Variants of a minibinder against PhoP

The target is the bacterial alkaline phosphatase synthesis transcriptional regulatory protein PhoP.

Target sequence: MKKKVLVCDDEPHIAESVAYIVDSLGCECLTAVNGEEALQYARDELPEVLVLDVRMPKMDGYAVCAQLKSDVATAGIRIIMLTAFGQRRDEEASEAAGADEFMAKPFSPRRLRIRLGELLGVAERIR

Starting minibinder sequence: SRSYRMRPREILEEAERLAERFIRENGVEDPEDKAYALFYYFFQLIRENGGNPALYELVLEAQKRSWKKFFGN

Modelled complex:
């Protein structure tokens, strides 16, 4: 049974990059383009990991993270926040919202793949 | 009124400058990470300059080919 990762980002090229990494790990990737979809899919599908953009129109990633962490049904989802480069306050806000980890954009595909492999409990191929 | 928009060549040149600065300032050494940084700034500039669907799709396809190269399938 494939483990699931949810990515929430309204920029298709970022969502597709994360999806490609997840597929390379043999896992299923679900995509949400806004915070409302992310909440719905997280509650319905209970992914192991959510990769979540902090900057989205209307409902930002901090609000999504806080809601998921405040509900026992979804609090176990591991959340990696994608933050803006050079924005230390985004890192502090992500931690305050309960995020498990954060990575600045542009993120390192190599590091994200390694970290997702660890969180999902799958073996990484060494290049 | 008409908004200023960068031409595709100007977008490429500016994306390269932004990516090179990011790579230098962050000590990025991995070729995969360097390529992703370039694509990231390319998409950012396309979005800021009217979206240009044809250019967006061309760059998206280039990014997909880059992913296939780095992941080995």
């Amino acid at each position: 049974m494939k483990k699931k990762v949810l990515v929430c980002d309204d920029e298709p090229h970022i969502a597709e990059s994360v999806a490609y990494i997840v597929d390379s790990l043999g896992c299923e990737c679900l995509t949400a383009v806004n915070g409302e979809e992310a909440l719905q899919y997280a509650r319905d599908e209970l992914p192991e990991v959510l990769v979540l953009d902090v900057r989205m129109p209307k409902m930002d990633g901090y609000a999504v993270c806080a809601q998921l962490k405040s509900d026992v049904a979804t609090a176990g989802i591991r959340i990696i926040m994608l933050t803006a480069f050079g924005q230390r306050r985004d890192e502090e806000a992500s931690e305050a919202a309960g995020a498990d980890e954060f990575m600045a954009k542009p993120f390192s595909p190599r590091r994200l793949r390694i970290r997702l492999g660890e969180l999902l409990g799958v073996a990484e191929r060494i290049r | 009124s008409r908004s200023y928009r960068m031409r595709p060549r100007e977008i490429l040149e500016e994306a390269e400058r932004l990516a090179e600065r990011f790579i230098r300032e962050n000590g990025v050494e991995d070729p995969e990470d360097k390529a992703y940084a370039l694509f990231y700034y390319f998409f950012q500039l396309i979005r800021e300059n009217g979206g240009n669907p044809a250019l967006y799709e061309l760059v998206l396809e280039a990014q997909k080919r880059s992913w296939k190269k780095f992941f080995g399938n």

All structures and effects on binding described here are computed predictions, and none has been measured.

The sequence containing K64R and W67M, both in the binder's third helix, is predicted to bind the target more tightly than the starting design. Arg64 keeps the salt bridge that lysine makes with target Glu16. Met67 lies against target Ser17, Tyr20 and Ile21, as tryptophan does, but gives up the contact with Pro109 and the hydrogen bond to Ser17. That serine also loses its bond to binder Gln63 and pairs with binder Tyr36 instead. This comparison cannot divide the credit between the edits, and both go into the template, the best design so far, on which each new variant is built.

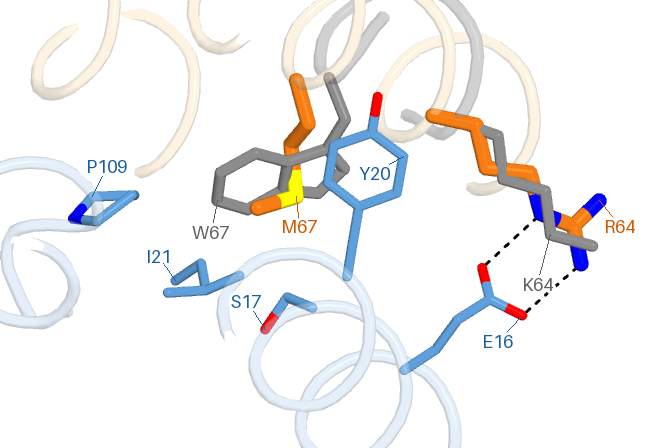
W67M and K64R, with old side chains in gray, new ones in orange, and target Glu16, Ser17, Tyr20, Ile21 and Pro109 in blue. In every panel, a dashed line is a polar contact in that particular model; the text counts only contacts that most of the models share.

Here is the binder carrying K68E, which is predicted to fall far short of the template. Lys68, in the third helix, only grazes target Tyr20, and glutamate finds no lasting partner. Elsewhere, binder Tyr36 loses its hydrogen bond to target Ser17, and binder Tyr56 and Phe71 lose packing against target His13 and Ile21, respectively. The charge reversal may shift how the helices sit, since the lysine's own contact hardly explains so large a loss.

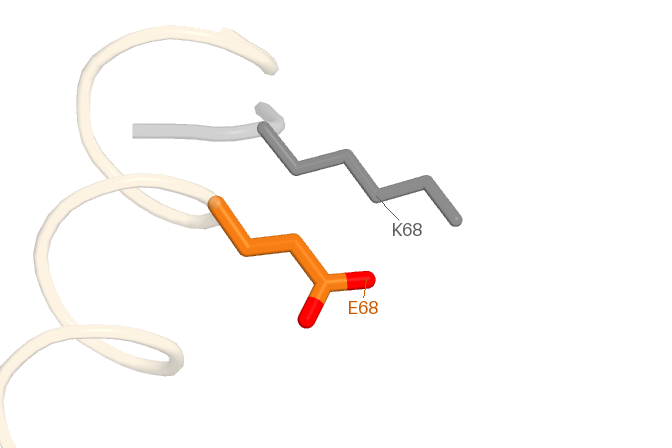
K68E, with the old binder laid onto the new pose and no target residue close enough to draw.

With R47K, the binder is expected to hold the target more avidly. Arg47, in the second helix, forms a salt bridge with target Glu11, whereas lysine keeps the charge but only just reaches that glutamate in this model. Binder Asp33 gains a hydrogen bond to the backbone of target Arg110, so the smaller side chain perhaps lets the helix settle better. The edit joins the template.

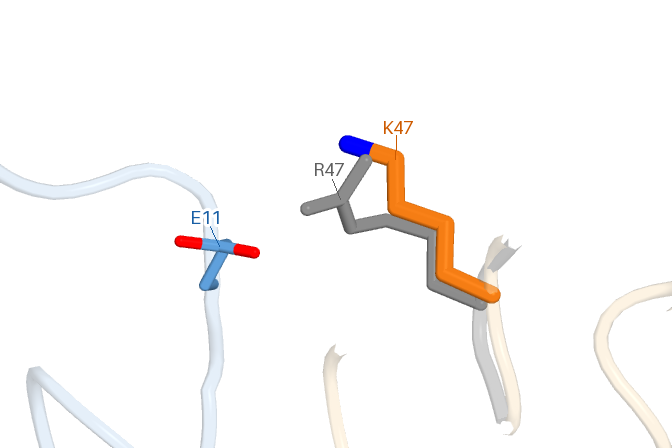
R47K beside target Glu11.

For the variant with D33F and R64D, the modelled interface binds far worse, and the binder cannot be placed reliably. In the template, Asp33 of the second helix hydrogen-bonds to target Ser108 and the backbone of Arg110, which a phenyl ring cannot do. Aspartate at binder position 64 would put a negative charge opposite target Glu16 in place of a salt bridge. Either edit could be responsible, and neither is kept.

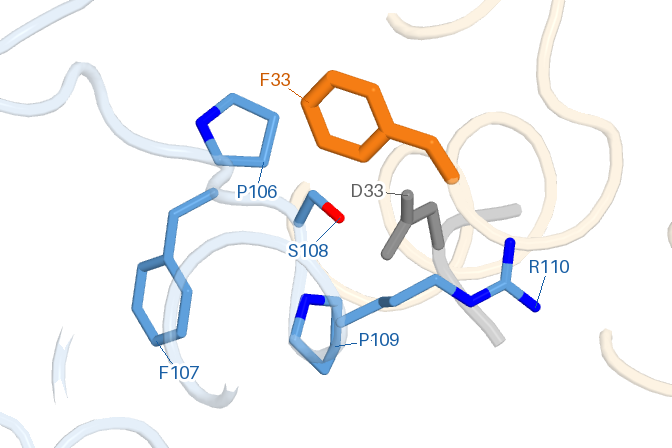
D33F with target Pro106, Phe107, Ser108, Pro109 and Arg110.

Carrying Y56F, the predicted complex appears less stable than that of the template. Tyr56, in the binder's third helix, rests against target His13 and hydrogen-bonds to its side chain and backbone. Phenylalanine, lacking the hydroxyl, loses this hold and lies against target Pro12 instead. A purely nonpolar ring seems a poorer match for this spot, and tyrosine stays.

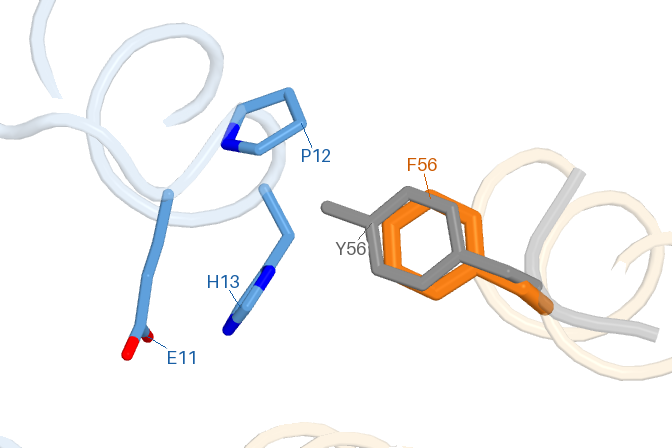
Y56F with target Glu11, Pro12 and His13.

The sequence containing Q63F is predicted to bind much more loosely. Gln63, in the third helix, donates a hydrogen bond to the backbone of target His13, and phenylalanine can only lean on that residue. Binder Tyr36 also comes away from target Ser17, and binder Asp33 loses its bond to target Arg110. The ring probably crowds a site that suits a slender polar group.

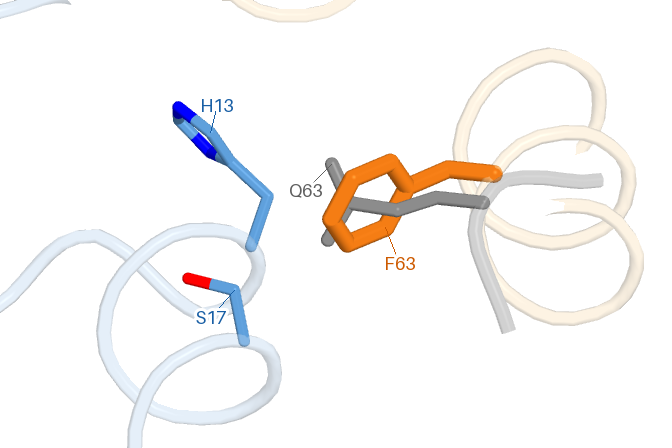
Q63F with target His13 and Ser17.

Here the binder carries Q63M, and its computed binding falls far below the template's. No dependable binding geometry emerges, so the new contacts are unknown. Methionine is flexible and close to glutamine in size, but has no amide to offer the backbone of target His13. This suggests that losing the polar group is costly even without the bulk of a ring.

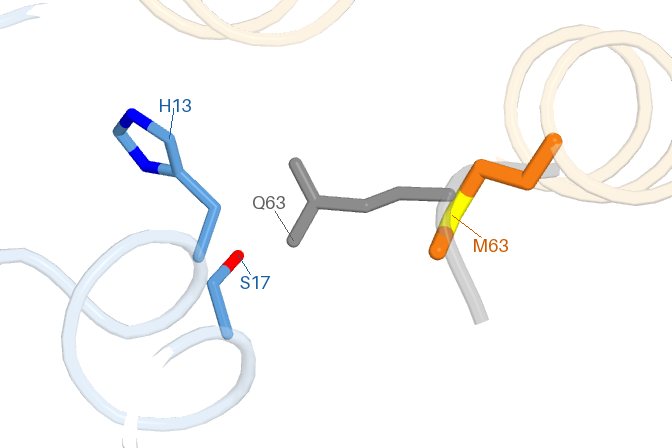
Q63M with target His13 and Ser17.

With F43Y and K47Y, both in the second helix, the binder is expected to bind much less avidly. The template's Phe43 sits against target His13, and its Lys47 lies near target Glu11. The edits add a hydroxyl to a packing ring and remove a positive charge beside an acidic residue. Either might hurt, but the variant's position on the target is too uncertain to say how, and the pair is dropped.

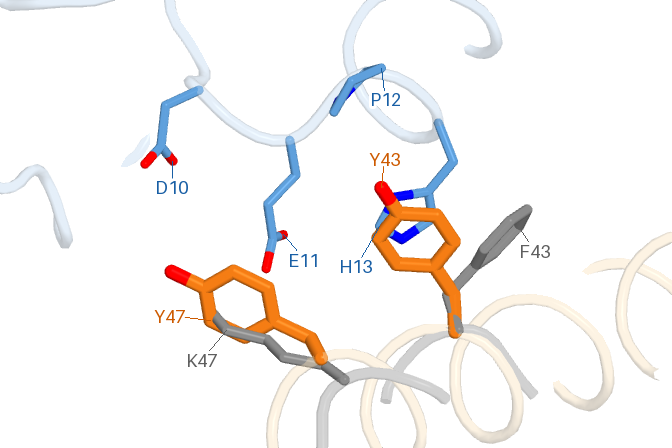
F43Y and K47Y with target Asp10, Glu11, Pro12 and His13.

For the variant with D30V and Y41R, predicted binding is far worse, again without a trustworthy arrangement of the chains. Asp30, in the loop before the binder's second helix, forms a salt bridge with target Arg110 that valine cannot make. Tyr41, within that helix, touches target Pro106, and arginine would bring a charge to this nonpolar contact. The effects cannot be separated here, and the template stands.

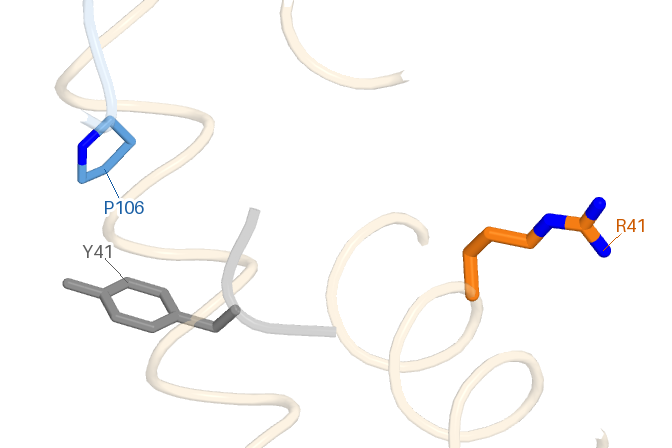
Y41R near target Pro106, with the variant laid onto the earlier design's pose.

Carrying Y36W, the modelled complex looks less stable than the template's. Tyr36, in the second helix, lies against target Ser17, Pro106, Phe107 and Pro109, and its hydroxyl bonds to the serine. Tryptophan keeps that packing, reaches target Ile14 and bonds to the backbone of Phe107 instead. However, binder Glu32 and Asp33 lose contacts with target Arg110, and binder Tyr41 leaves target Pro106. The larger ring seems to fit at its neighbours' expense.

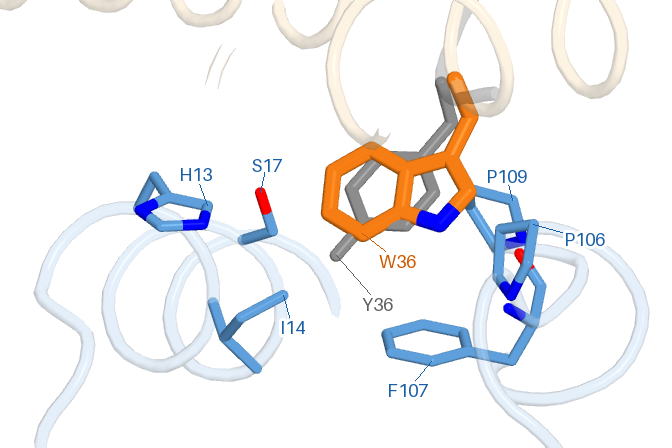
Y36W among target His13, Ile14, Ser17, Pro106, Phe107 and Pro109.

The sequence containing Y40F and Y41Q is predicted to bind about as tightly as the template. In the second helix, Phe40 keeps tyrosine's contacts with target Lys105 and Pro106 and adds His13, while Gln41 lets go of Pro106. Binder Tyr56 also loses its bond to the side chain of target His13. The hydroxyl at position 40 and the ring at 41 look dispensable, although a gain and a loss could be cancelling. The template keeps its tyrosines.

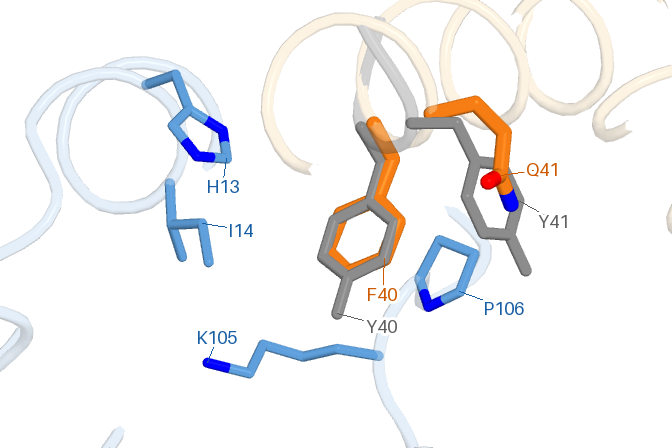
Y40F and Y41Q with target His13, Ile14, Lys105 and Pro106.

Here is the binder carrying R64K, which underperforms the template in predicted binding. This undoes one of the first pair of edits and shows that arginine contributes in its own right, at least in the present template. Either residue forms a salt bridge with target Glu16, so the contacts do not explain the preference. Arginine's broad guanidinium group may simply meet the carboxylate with better geometry, and Arg64 stays.

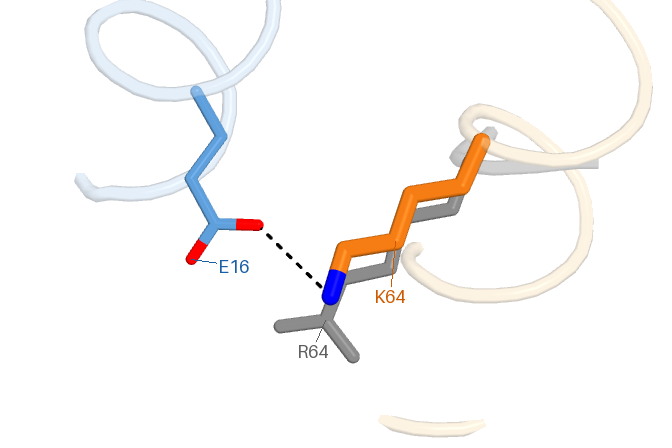
R64K beside target Glu16.

With Q63T, the binder is expected to engage the target far less avidly. Threonine only brushes target His13 and Ser17, and glutamine's hydrogen bond to the His13 backbone is gone, as is the one from binder Tyr56. New packing elsewhere, including binder Ala37 against target Pro106, does not compensate. Taken with the phenylalanine and methionine variants, this suggests that position 63 needs reach as well as polarity.

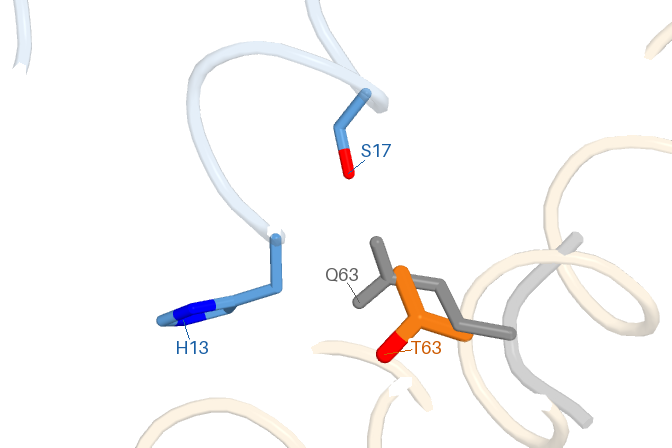
Q63T with target His13 and Ser17.

For the D30L variant, the computed interface binds far worse, and the binder has no well-defined placement. Leucine branches much as aspartate does, but cannot replace the salt bridge from this binder loop to target Arg110, which is the likely reason. A nonpolar residue here is enough by itself to cause a large loss, so D30V may account for the earlier result with Y41R, though that does not show Y41R to be harmless.

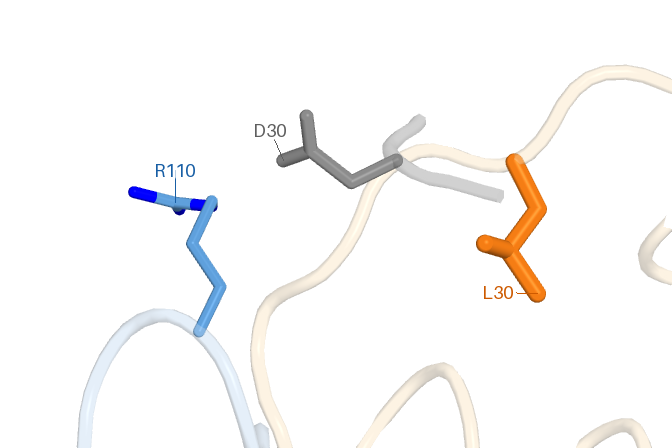
D30L near target Arg110, with the variant laid onto the earlier design's pose.

Carrying K47T, the complex is predicted to be less stable than the template's. Binder Lys47 makes only glancing contact with target Glu11, but the short, neutral threonine has no consistent contact at all, and binder Glu32 also slips off target Arg110. Opposite charges attract even without close contact, which may be why lysine is worth keeping.

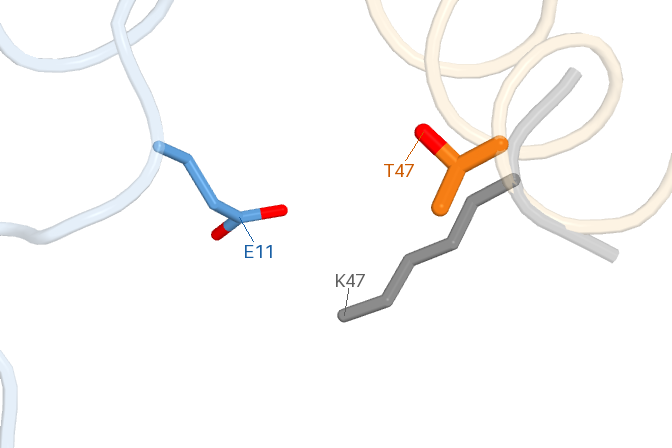
K47T with target Glu11.

The sequence containing D33P is predicted to bind more loosely. Proline still sits against target Ser108, but cannot make aspartate's hydrogen bonds to that serine and the backbone of Arg110. Binder Glu32 and Met67 gain contact with target Pro109, and binder Ala37 with target Pro106. Proline is often tolerated near the start of a helix, which together with the new packing may limit the loss. Asp33 remains in the template.

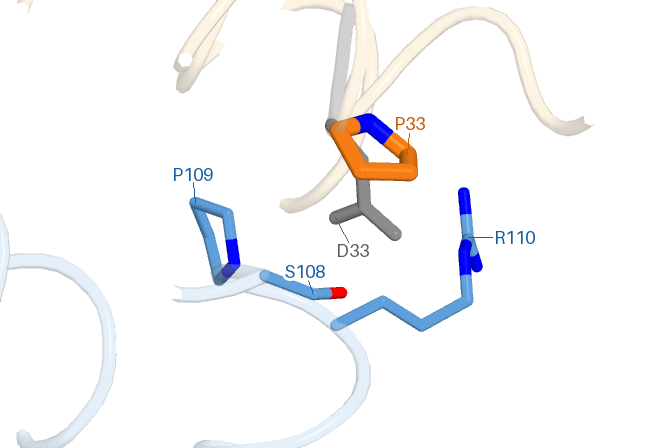
D33P with target Ser108, Pro109 and Arg110.

Here the binder carries Y56R, and it roughly matches the template in computed binding. Like phenylalanine, arginine gives up tyrosine's hydrogen bonds and packing at target His13 and rests on Pro12, so those lost bonds alone cannot explain the Y56F result. Its positive charge might compensate through attraction to nearby target Glu11, although no salt bridge is seen. The template retains Tyr56.

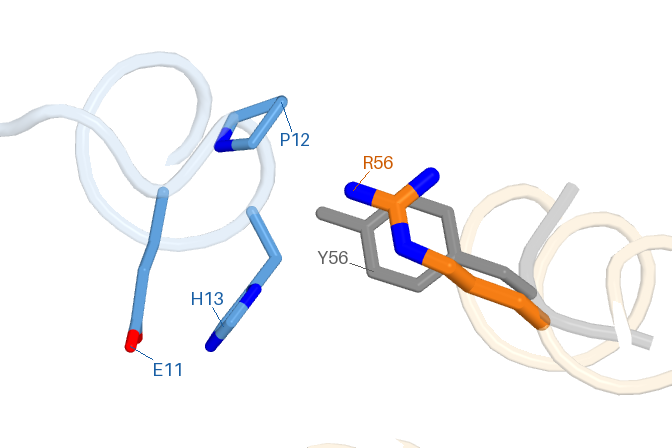
Y56R with target Glu11, Pro12 and His13.

With F42A, the binder is expected to bind more avidly. Neither phenylalanine nor alanine at this position in the second helix has a persistent contact with the target, and the only contact change is that binder Tyr36 leaves target Pro106, so the contacts offer no explanation. Alanine favors helices, and removing the ring might let the binder's own helices settle differently, but that is conjecture. The edit enters the template.

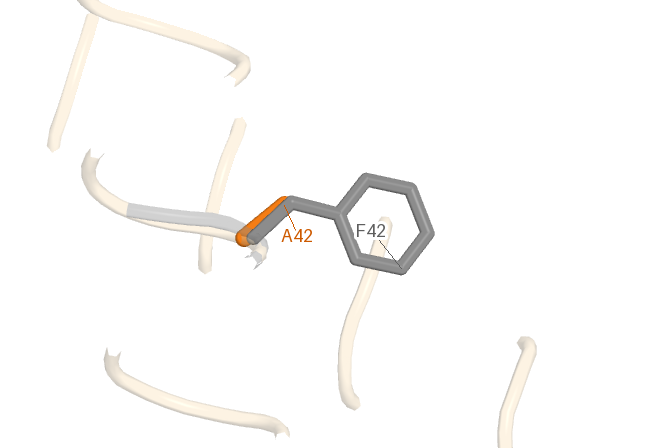
F42A, with no target residue close enough to draw.

For the M67F variant, the modelled interface binds about as well as the template's. Phenylalanine covers target Ser17, Tyr20 and Ile21, as methionine does, and extends to Pro109, while binder Tyr36 returns to target Pro106. This largely hydrophobic patch seems to accept either side chain, with no evident reward for the added contact. Met67 stays.

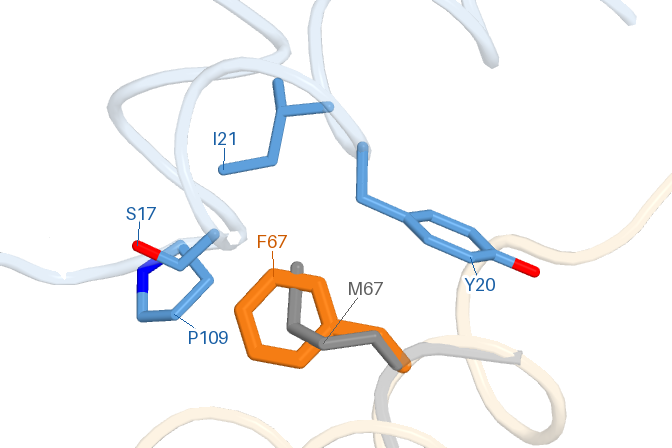
M67F with target Ser17, Tyr20, Ile21 and Pro109.

The best design overall carries F42A, R47K, K64R and W67M. It is predicted to bind far better than the starting design, and its interface is modelled with confidence.

Final sequence: SRSYRMRPREILEEAERLAERFIRENGVEDPEDKAYALFYYAFQLIKENGGNPALYELVLEAQRRSMKKFFGN

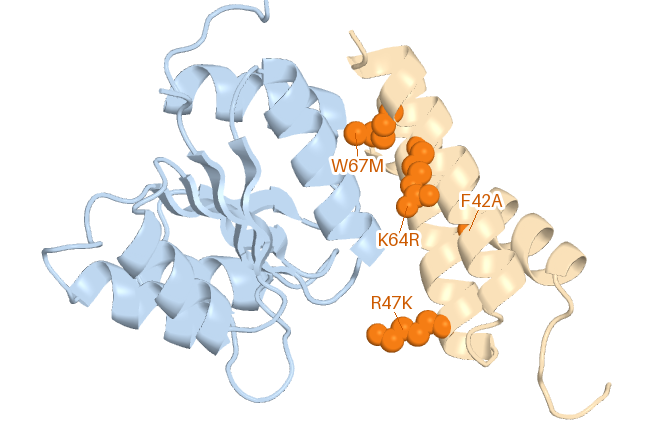
The whole final complex, with the target in pale blue, the binder in pale orange and the side chains that differ from the start as orange spheres.

The predictions favor a binder that combines hydrophobic packing with well-placed polar groups. The clearest preferences are for binder Asp30, which forms a salt bridge with target Arg110, and binder Gln63, which reaches the backbone of target His13. Aspartate is also favored at binder position 33, where it bonds to target Ser108 and the Arg110 backbone. The target's acidic residues are best met by positive charges, with arginine preferred at binder position 64, opposite Glu16, and lysine at 47, where it forms a salt bridge with Glu11 in the final model.

The packing comes from binder Tyr36 against target Ser17, Phe107 and Pro109, an aromatic ring at binder position 40 against target Lys105 and Pro106, and methionine or phenylalanine at binder position 67 against target Tyr20 and Ile21. Binder Phe22, Phe43, Leu60 and Phe71 add further packing, though none is varied alone. Binder position 56 does about equally well with tyrosine or arginine, and position 42, which makes no lasting target contact, does better with alanine than phenylalanine.

The predictions argue against nonpolar residues at binder positions 30, 33 and 63, a short side chain such as threonine at 47 or 63, tryptophan at 36, phenylalanine at 56 and glutamate at 68. In these variants, extra packing gained at the cost of the polar contacts around target His13 and Arg110 does not improve predicted binding.